# Interface replacements in a minibinder against a carboxymuconolactone decarboxylase family protein

The target was a bacterial carboxymuconolactone decarboxylase family protein.

Target sequence: MYLPKHFQNFKKKFPAVHASYEQLAKSCRDYGPLDQKTQDLVKLGIAIGQNSKGGVMSNARKAMASGATADDIHHAILLSLTTVGFPAMIAAMGWVDEVLEKNQD

Starting binder sequence: SKERHKEKVEFFKEVAEFLAEEFKNDPEKMAKVEEAKKLIEEYEKEGKDSIEFKILTLFDILLDELPQSLPDAISDFVNN

Co-folded model of the target and the binder:
């Protein structure tokens, strides 16, 4: 599998960088005062701006695990419209709706 | 398809193994890895989208402190 192999090689070659990145990420998350749901919705918005399908879907799942409703997530995506434009916003709507459909087994 | 289902199962097992090594000294995160492993066994038998969703959610939570390219690649694999 491509992903675990390349990441493991990175960790072996640059262990200090890997460790520093993990601590930086934890520090960003732990700074406060935003709760987990709010943090995940902010990161969802950033992923929309990056046009990252995987980032949008991943942060939507994390937001739902933190208590975000479908309405919360849809509103967060709608807020992106006036910053990133309709094509990026509607793509994110589609990706999130795929995620929401899988949750409704 | 049955072939695609097997590919997803193998992929989920590989990701879970990677996460187990990454967090072997973190009992709280290892509990989540073990939960994901149980869900992968259940997904192998039943193939339900709701189980897949739960597995992916646990992976997303565990990968939160790692580079975003990992969750992106996982989503690309699962959705292609």
């Amino acid at each position: 599998m491509y992903l675990p192999k390349h990441f493991q090689n990175f960790k072996k070659k640059f262990p200090a960088v890997h460790a520093s990145y993990e601590q930086l990420a934890k520090s960003c998350r732990d700074y406060g005062p935003l709760d987990q749901k709010t943090q995940d919705l902010v990161k969802l918005g950033i992923a929309i701006g990056q046009n990252s399908k995987g980032g949008v879907m991943s942060n939507a799942r994390k937001a739902m695990a933190s208590g975000a409703t479908a309405d919360d997530i849809h509103h967060a995506i709608l807020l992106s419209l006036t910053t990133v434009g309709f094509p990026a916003m509607i793509a994110a709507m589609g990706w999130v709706d795929e995620v929401l459909e899988k949750n409704q087994d | 398809s049955k072939e695609r289902h097997k590919e997803k199962v193998e992929f989920f097992k590989e990701v879970a193994e990677f996460l187990a090594e990454e967090f072997k000294n973190d009992p709280e995160k290892m509990a989540k890895v073990e939960e994901a492993k149980k869900l992968i066994e259940e997904y192998e038998k039943e193939g339900k989208d709701s189980i897949e969703f739960k597995i992916l959610t646990l992976f997303d939570i565990l990968l939160d402190e790692l580079p975003q390219s990992l969750p992106d690649a996982i989503s690309d694999f699962v959705n292609n």

All structures and changes in binding described here were predicted by computation, and none was measured.

## 1. E22Y/I74A

E22Y/I74A was predicted to be deleterious relative to the starting design, which served as the reference. In helix 1, tyrosine gave up the glutamate's salt bridge with target K11, instead packing against target H18 and hydrogen bonding to target E22. Binder I74 had only grazed target L3, so the lost salt bridge was a plausible cause, although neither replacement was tested alone.

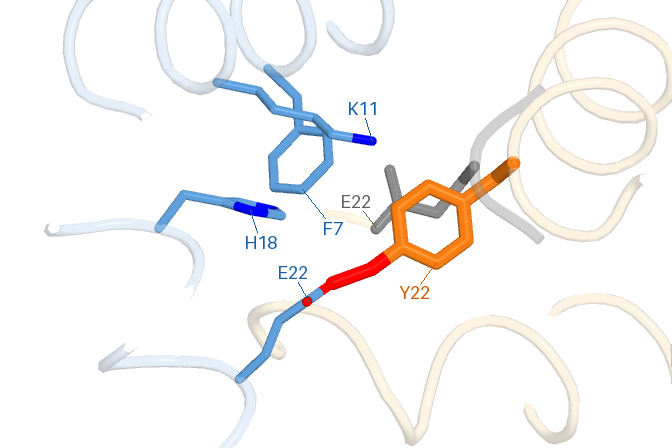
E22Y near target K11, H18 and E22, with the old side chain in gray, the new one in orange and target residues in blue. The close-ups each come from a single predicted structure, whose polar contacts are dashed; a bond that most other predictions lack is treated as absent in the text.

## 2. D72A/D76N

D72A/D76N came out ahead in the prediction and became the reference. In helix 4, A72 stayed against target G54 but lost the aspartate's hydrogen bonds to target S52 and the G55 backbone. Binder N76 hydrogen bonded to the target G54 backbone, whereas D76 had lacked a steady partner. Elsewhere, binder Q68 gained a hydrogen bond to target K62. Either replacement could have supplied the benefit.

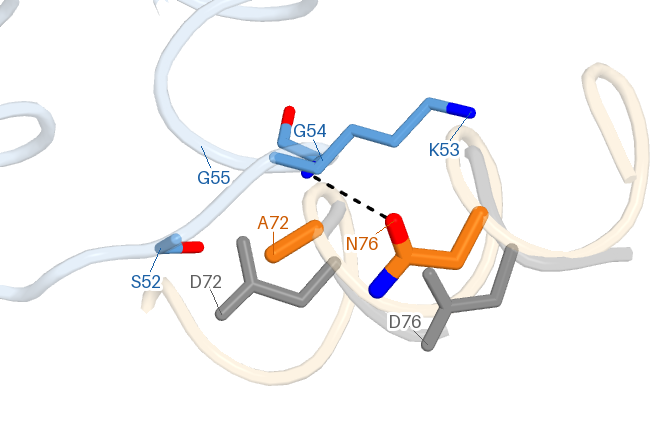
D72A/D76N beside target S52, K53, G54 and G55.

## 3. D64Q/A72G

Predicted binding was far weaker for D64Q/A72G, which could not be placed reliably on the target. Binder loop residue D64 had formed salt bridges in a basic cluster of target R29, K43 and K62, which neutral glutamine cannot do. Glycine also removed the methyl group that lay against target G54 and may have loosened helix 4.

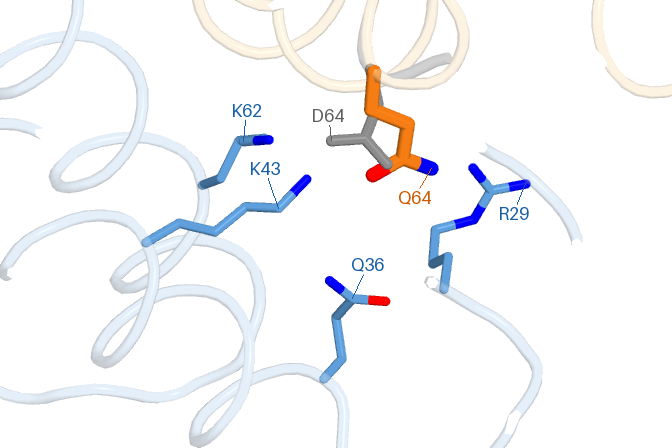
D64Q among target R29, Q36, K43 and K62.

## 4. D49G/F53V

The predicted effect of D49G/F53V was positive, and both helix 3 replacements were carried forward. Binder D49 had sat near the like charge of target D105, whereas G49 made a backbone hydrogen bond to that residue. Valine lost the phenylalanine's contacts with target M64 and V99 but still touched target R61, K102 and N103. Relief of repulsion, an easier fit, or both may have helped.

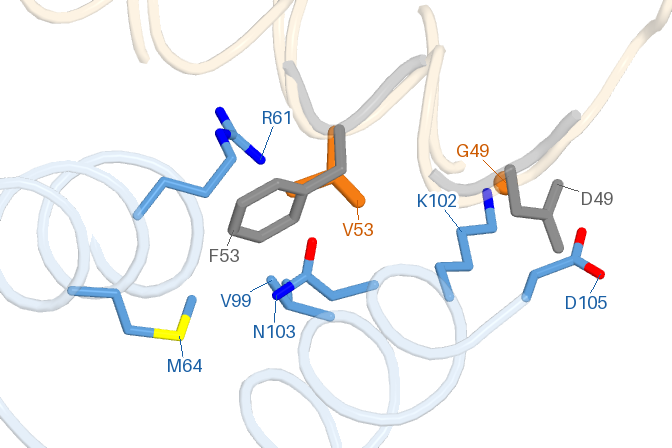
D49G/F53V with target R61, M64, V99, K102, N103 and D105.

## 5. A73I/N76I

A73I/N76I fell behind the reference in the prediction. Binder I73 touched target L3 as alanine had, finding no new partner for its extra bulk. The nonpolar I76 could not keep the hydrogen bond to the target G54 backbone and made no lasting contact, which may have accounted for the decline.

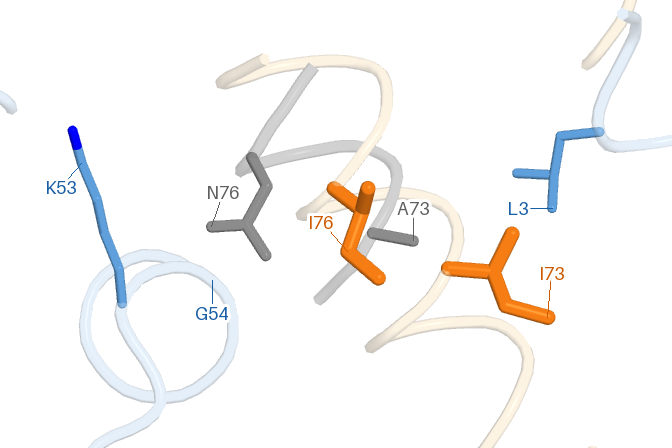
A73I/N76I near target L3, K53 and G54.

## 6. G49D/S75E

G49D/S75E was predicted to be strongly deleterious. The restored aspartate lay against target K102 and lost the backbone hydrogen bond to target D105. Binder E75 turned serine's hydrogen bond with target R61 into a salt bridge, but binder Q68 and N76 lost their hydrogen bonds to the target. The longer side chain may have displaced helix 4, though the reversion could also have contributed.

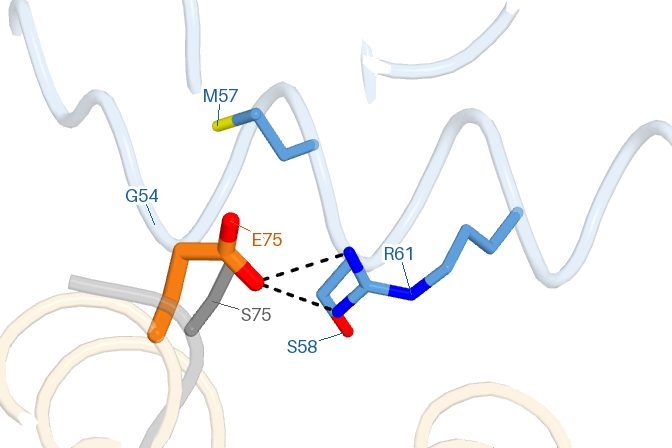
S75E with target G54, M57, S58 and R61.

## 7. D60Y

D60Y alone had a large negative predicted effect and left no dependable model of the complex. In helix 3, D60 had hydrogen bonded to target S58, formed a salt bridge with target R61 and rested against target K62. A bulky, neutral ring probably suited neither the space nor the positive charge there.

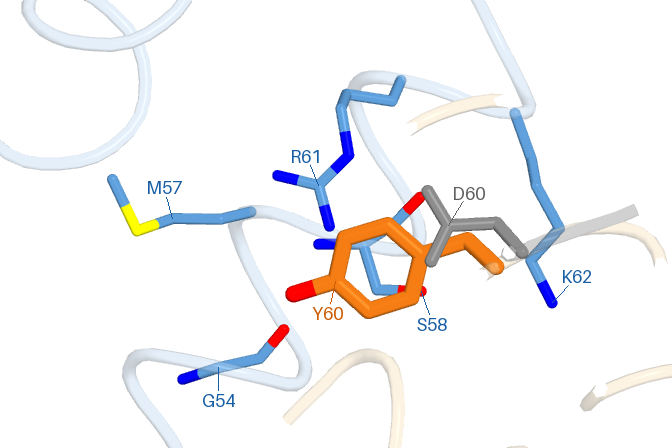
D60Y, laid onto the earlier design's pose, with target G54, M57, S58, R61 and K62.

## 8. E22Y/S75L

E22Y/S75L came out far behind in the prediction. Binder Y22 kept a hydrogen bond to target H18 but again lost the salt bridge with target K11. Binder L75 contacted target G54 and S58 without replacing serine's hydrogen bond to target R61. The decline exceeded that of E22Y/I74A, suggesting an added cost from leucine.

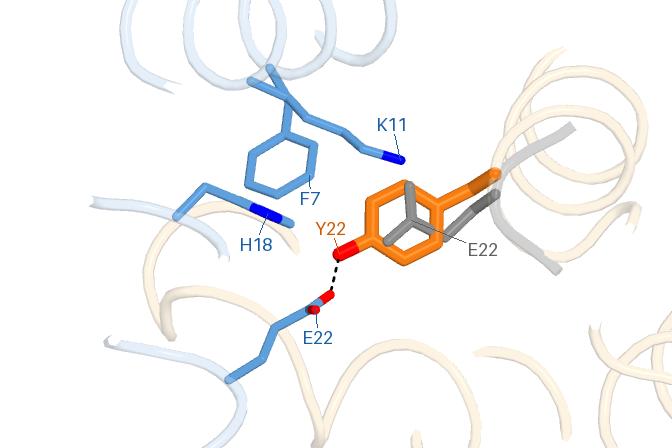
E22Y beside target F7, K11, H18 and E22.

## 9. S50A/D60S

S50A/D60S made predicted binding much weaker, and its bound arrangement was uncertain. Binder S50 had hydrogen bonded to the target backbone at K102 and D105, and alanine removed its hydroxyl. Binder S60 lacked the charge to pair with target R61. Together with D60Y, this pointed to a need for the carboxylate, although S50A may have shared the cost.

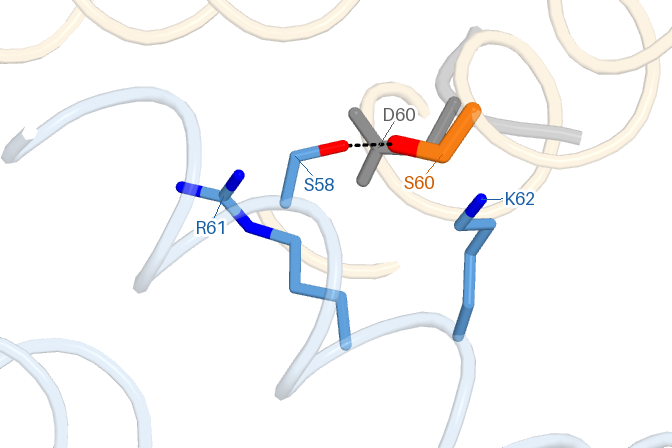
D60S with target S58, R61 and K62.

## 10. E52R/N79D

The predicted effect of E52R/N79D was negative. Charge reversal at binder position 52 replaced a salt bridge to target K102 with neighbouring positive charges. Binder D79 stayed against target M57 and gained a salt bridge with target R61, but lost asparagine's hydrogen bond to target K102. The new ion pair apparently did not offset the losses at that lysine.

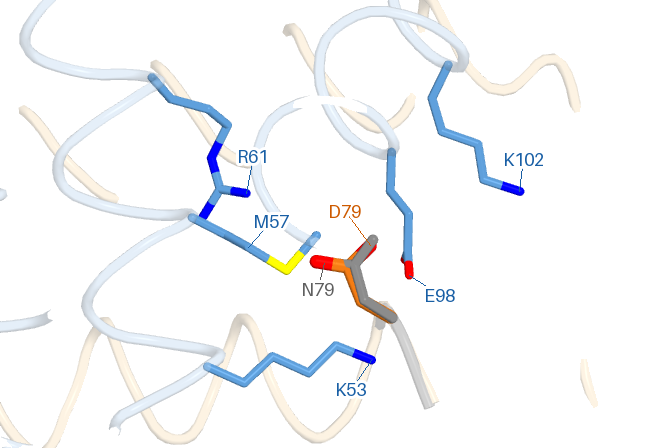
N79D among target K53, M57, R61, E98 and K102.

## 11. F18M

F18M was predicted to be deleterious. In helix 1, methionine touched the same target residues as phenylalanine, namely P4, F7 and Q8, so the local contacts did not explain the result. A rigid aromatic ring may have covered this patch better than a flexible chain.

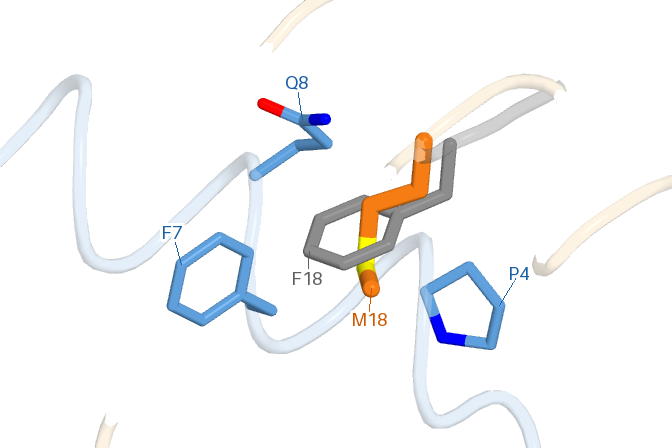
F18M against target P4, F7 and Q8.

## 12. L56W

With L56W, predicted binding was far weaker. Both side chains lay against target R61, but elsewhere the hydrogen bonds from binder E22 to target H18 and from binder Q68 to target K62 disappeared. The large indole on helix 3 may have shifted the way the binder sat.

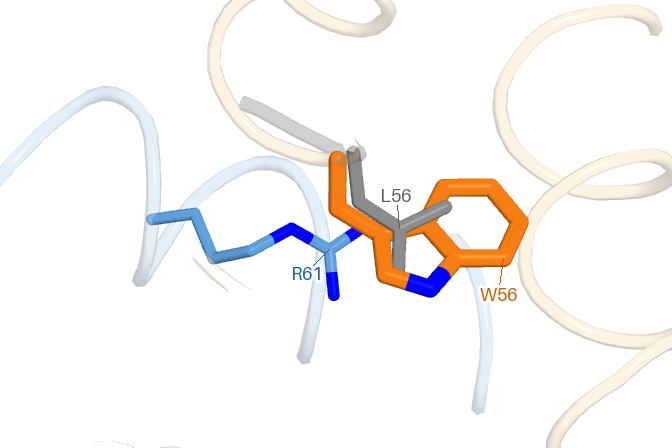
L56W next to target R61.

## 13. E65G/N76E

E65G/N76E was predicted to be neutral, and the reference was kept. Glycine in the binder loop gave up packing and a salt bridge with target K26 and only brushed the nearby surface. Binder E76 retained the hydrogen bond to the target G54 backbone and added packing against target K53 and G54. Either both effects were small or they cancelled.

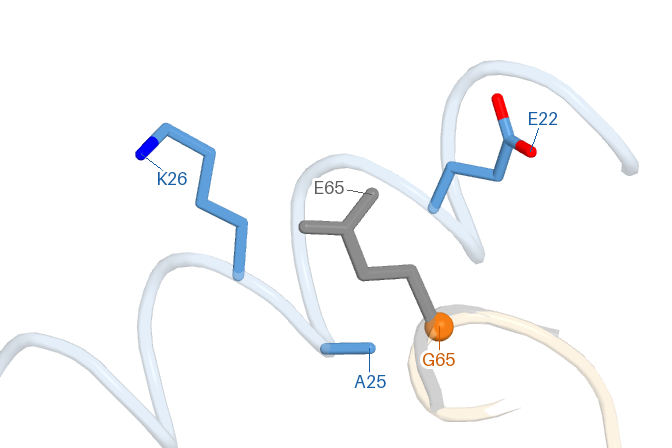
E65G near target E22, A25 and K26.

## 14. E65T

E65T was predicted to be beneficial, and this mutant became the reference. Threonine lost the salt bridge with target K26 but still lay against that residue and also reached target A25. Elsewhere, binder V15 gained contact with target M1. Close packing by a short, branched side chain appeared to be worth more here than the ion pair.

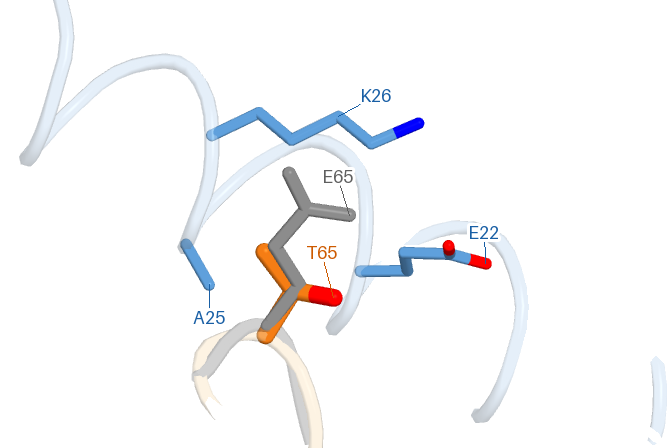
E65T with target E22, A25 and K26.

## 15. V53L/S75N

V53L/S75N had a strongly negative predicted effect. Leucine kept valine's contacts with target R61 and N103 but not with K102. Binder N75 preserved the hydrogen bond to target R61 and reached target M57, while binder Q68 lost its bond to target K62. Both side chains were larger, so crowding was possible, but these modest contact changes did not explain the size of the decline.

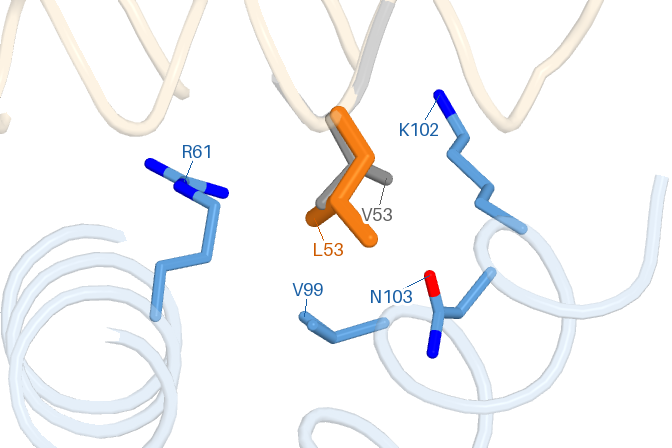
V53L among target R61, V99, K102 and N103.

## 16. T57E

Predicted binding was weaker with T57E. In helix 3, threonine had rested on target R61, whereas glutamate contacted target A65 and formed no salt bridge with the arginine. The mutant thus seemed to add charge without a partner while giving up useful packing.

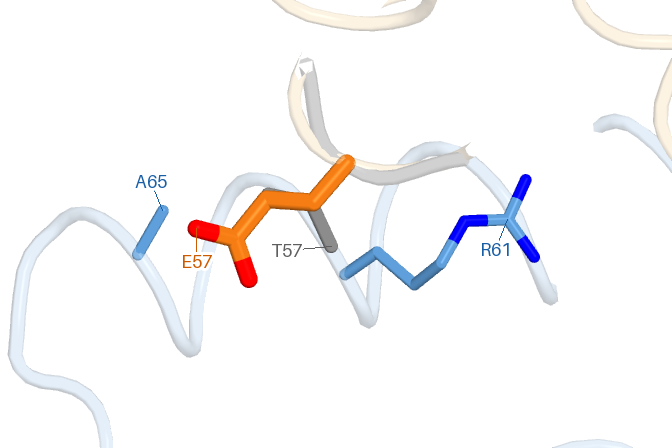
T57E with target R61 and A65.

## 17. F11L/L70F

F11L/L70F came out behind in the prediction. Binder position 11 moved from target M1 to target L3 and P4, while F70 kept leucine's contact with target F7 but not with L3. Binder V15, F18 and P67 also lost contacts. Both replacements were hydrophobic, suggesting that shape mattered on this nonpolar patch.

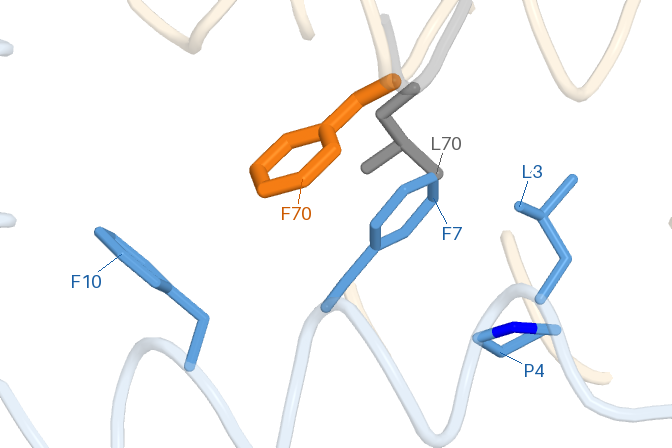
L70F near target L3, P4, F7 and F10.

## 18. P67M

P67M was predicted to be highly deleterious. The loop proline had nestled against target F7 and Y21, whereas methionine contacted target F7 and F10. Binder F11 and E14 also lost their hold on target M1. Proline's compact ring may have both fitted the site and fixed the loop's shape.

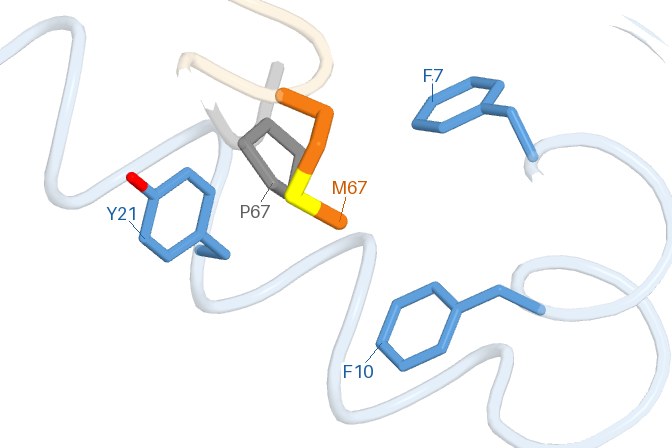
P67M among target F7, F10 and Y21.

## 19. V53S/P71S

V53S/P71S weakened predicted binding. Binder S53 hydrogen bonded to target N103 but lost valine's packing against target R61, K102 and N103. Binder position 71 only skimmed target S58 before and after. The cost could have come from the lost packing or from greater flexibility in helix 4 without proline.

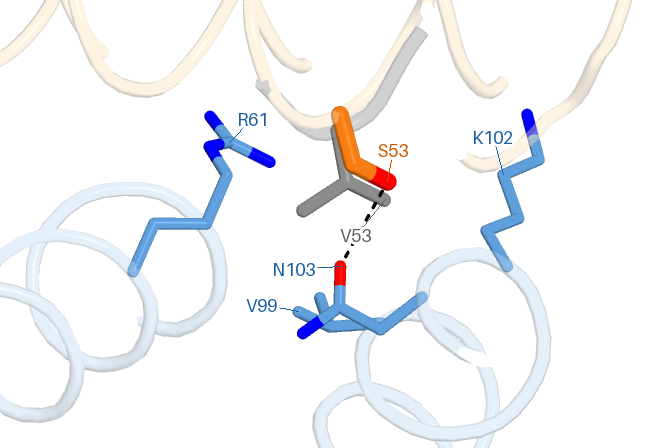
V53S with target R61, V99, K102 and N103.

## Final design and the target's preferences

The best design was mutant 14, which carried D49G/F53V/E65T/D72A/D76N. Its predicted binding was far stronger than that of the starting design, and its interface was modelled with confidence.

Final binder sequence: SKERHKEKVEFFKEVAEFLAEEFKNDPEKMAKVEEAKKLIEEYEKEGKGSIEVKILTLFDILLDTLPQSLPAAISNFVNN

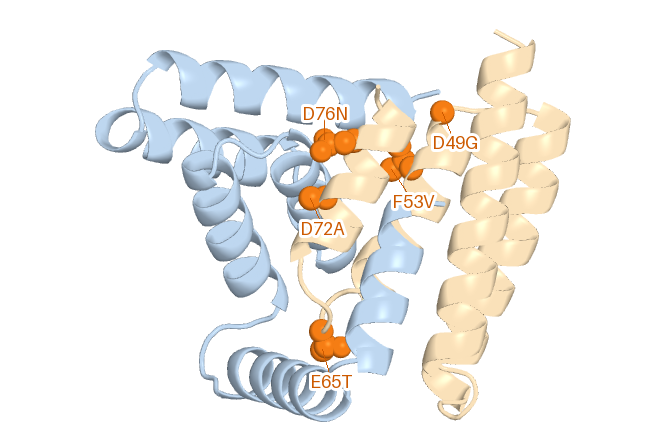
The final complex, with the target in pale blue, the binder in pale orange and side chains that differ from the start as orange spheres.

The predictions favored binder aspartates at positions 60 and 64, facing target R29, R61 and K62, and glutamates at 22 and 52, paired with target K11 and K102. Of these, only position 60 was changed alone. The nonpolar surface formed by target M1, L3, P4, F7 and Y21 was best served by binder F11, F18, P67 and L70, and other hydrophobic shapes fared worse.

Elsewhere the predictions favored compact binder residues: threonine at 65 against target A25 and K26, and leucine at 56 and threonine at 57 against target R61. Paired replacements suggested, less firmly, glycine at binder position 49, valine at 53, alanine at 72, serine at 75 and a polar side chain at 76 able to reach the target G54 backbone. The predictions disfavored removing the central carboxylates, adding bulk around target R61, placing positive charge beside target K102 and replacing the loop proline.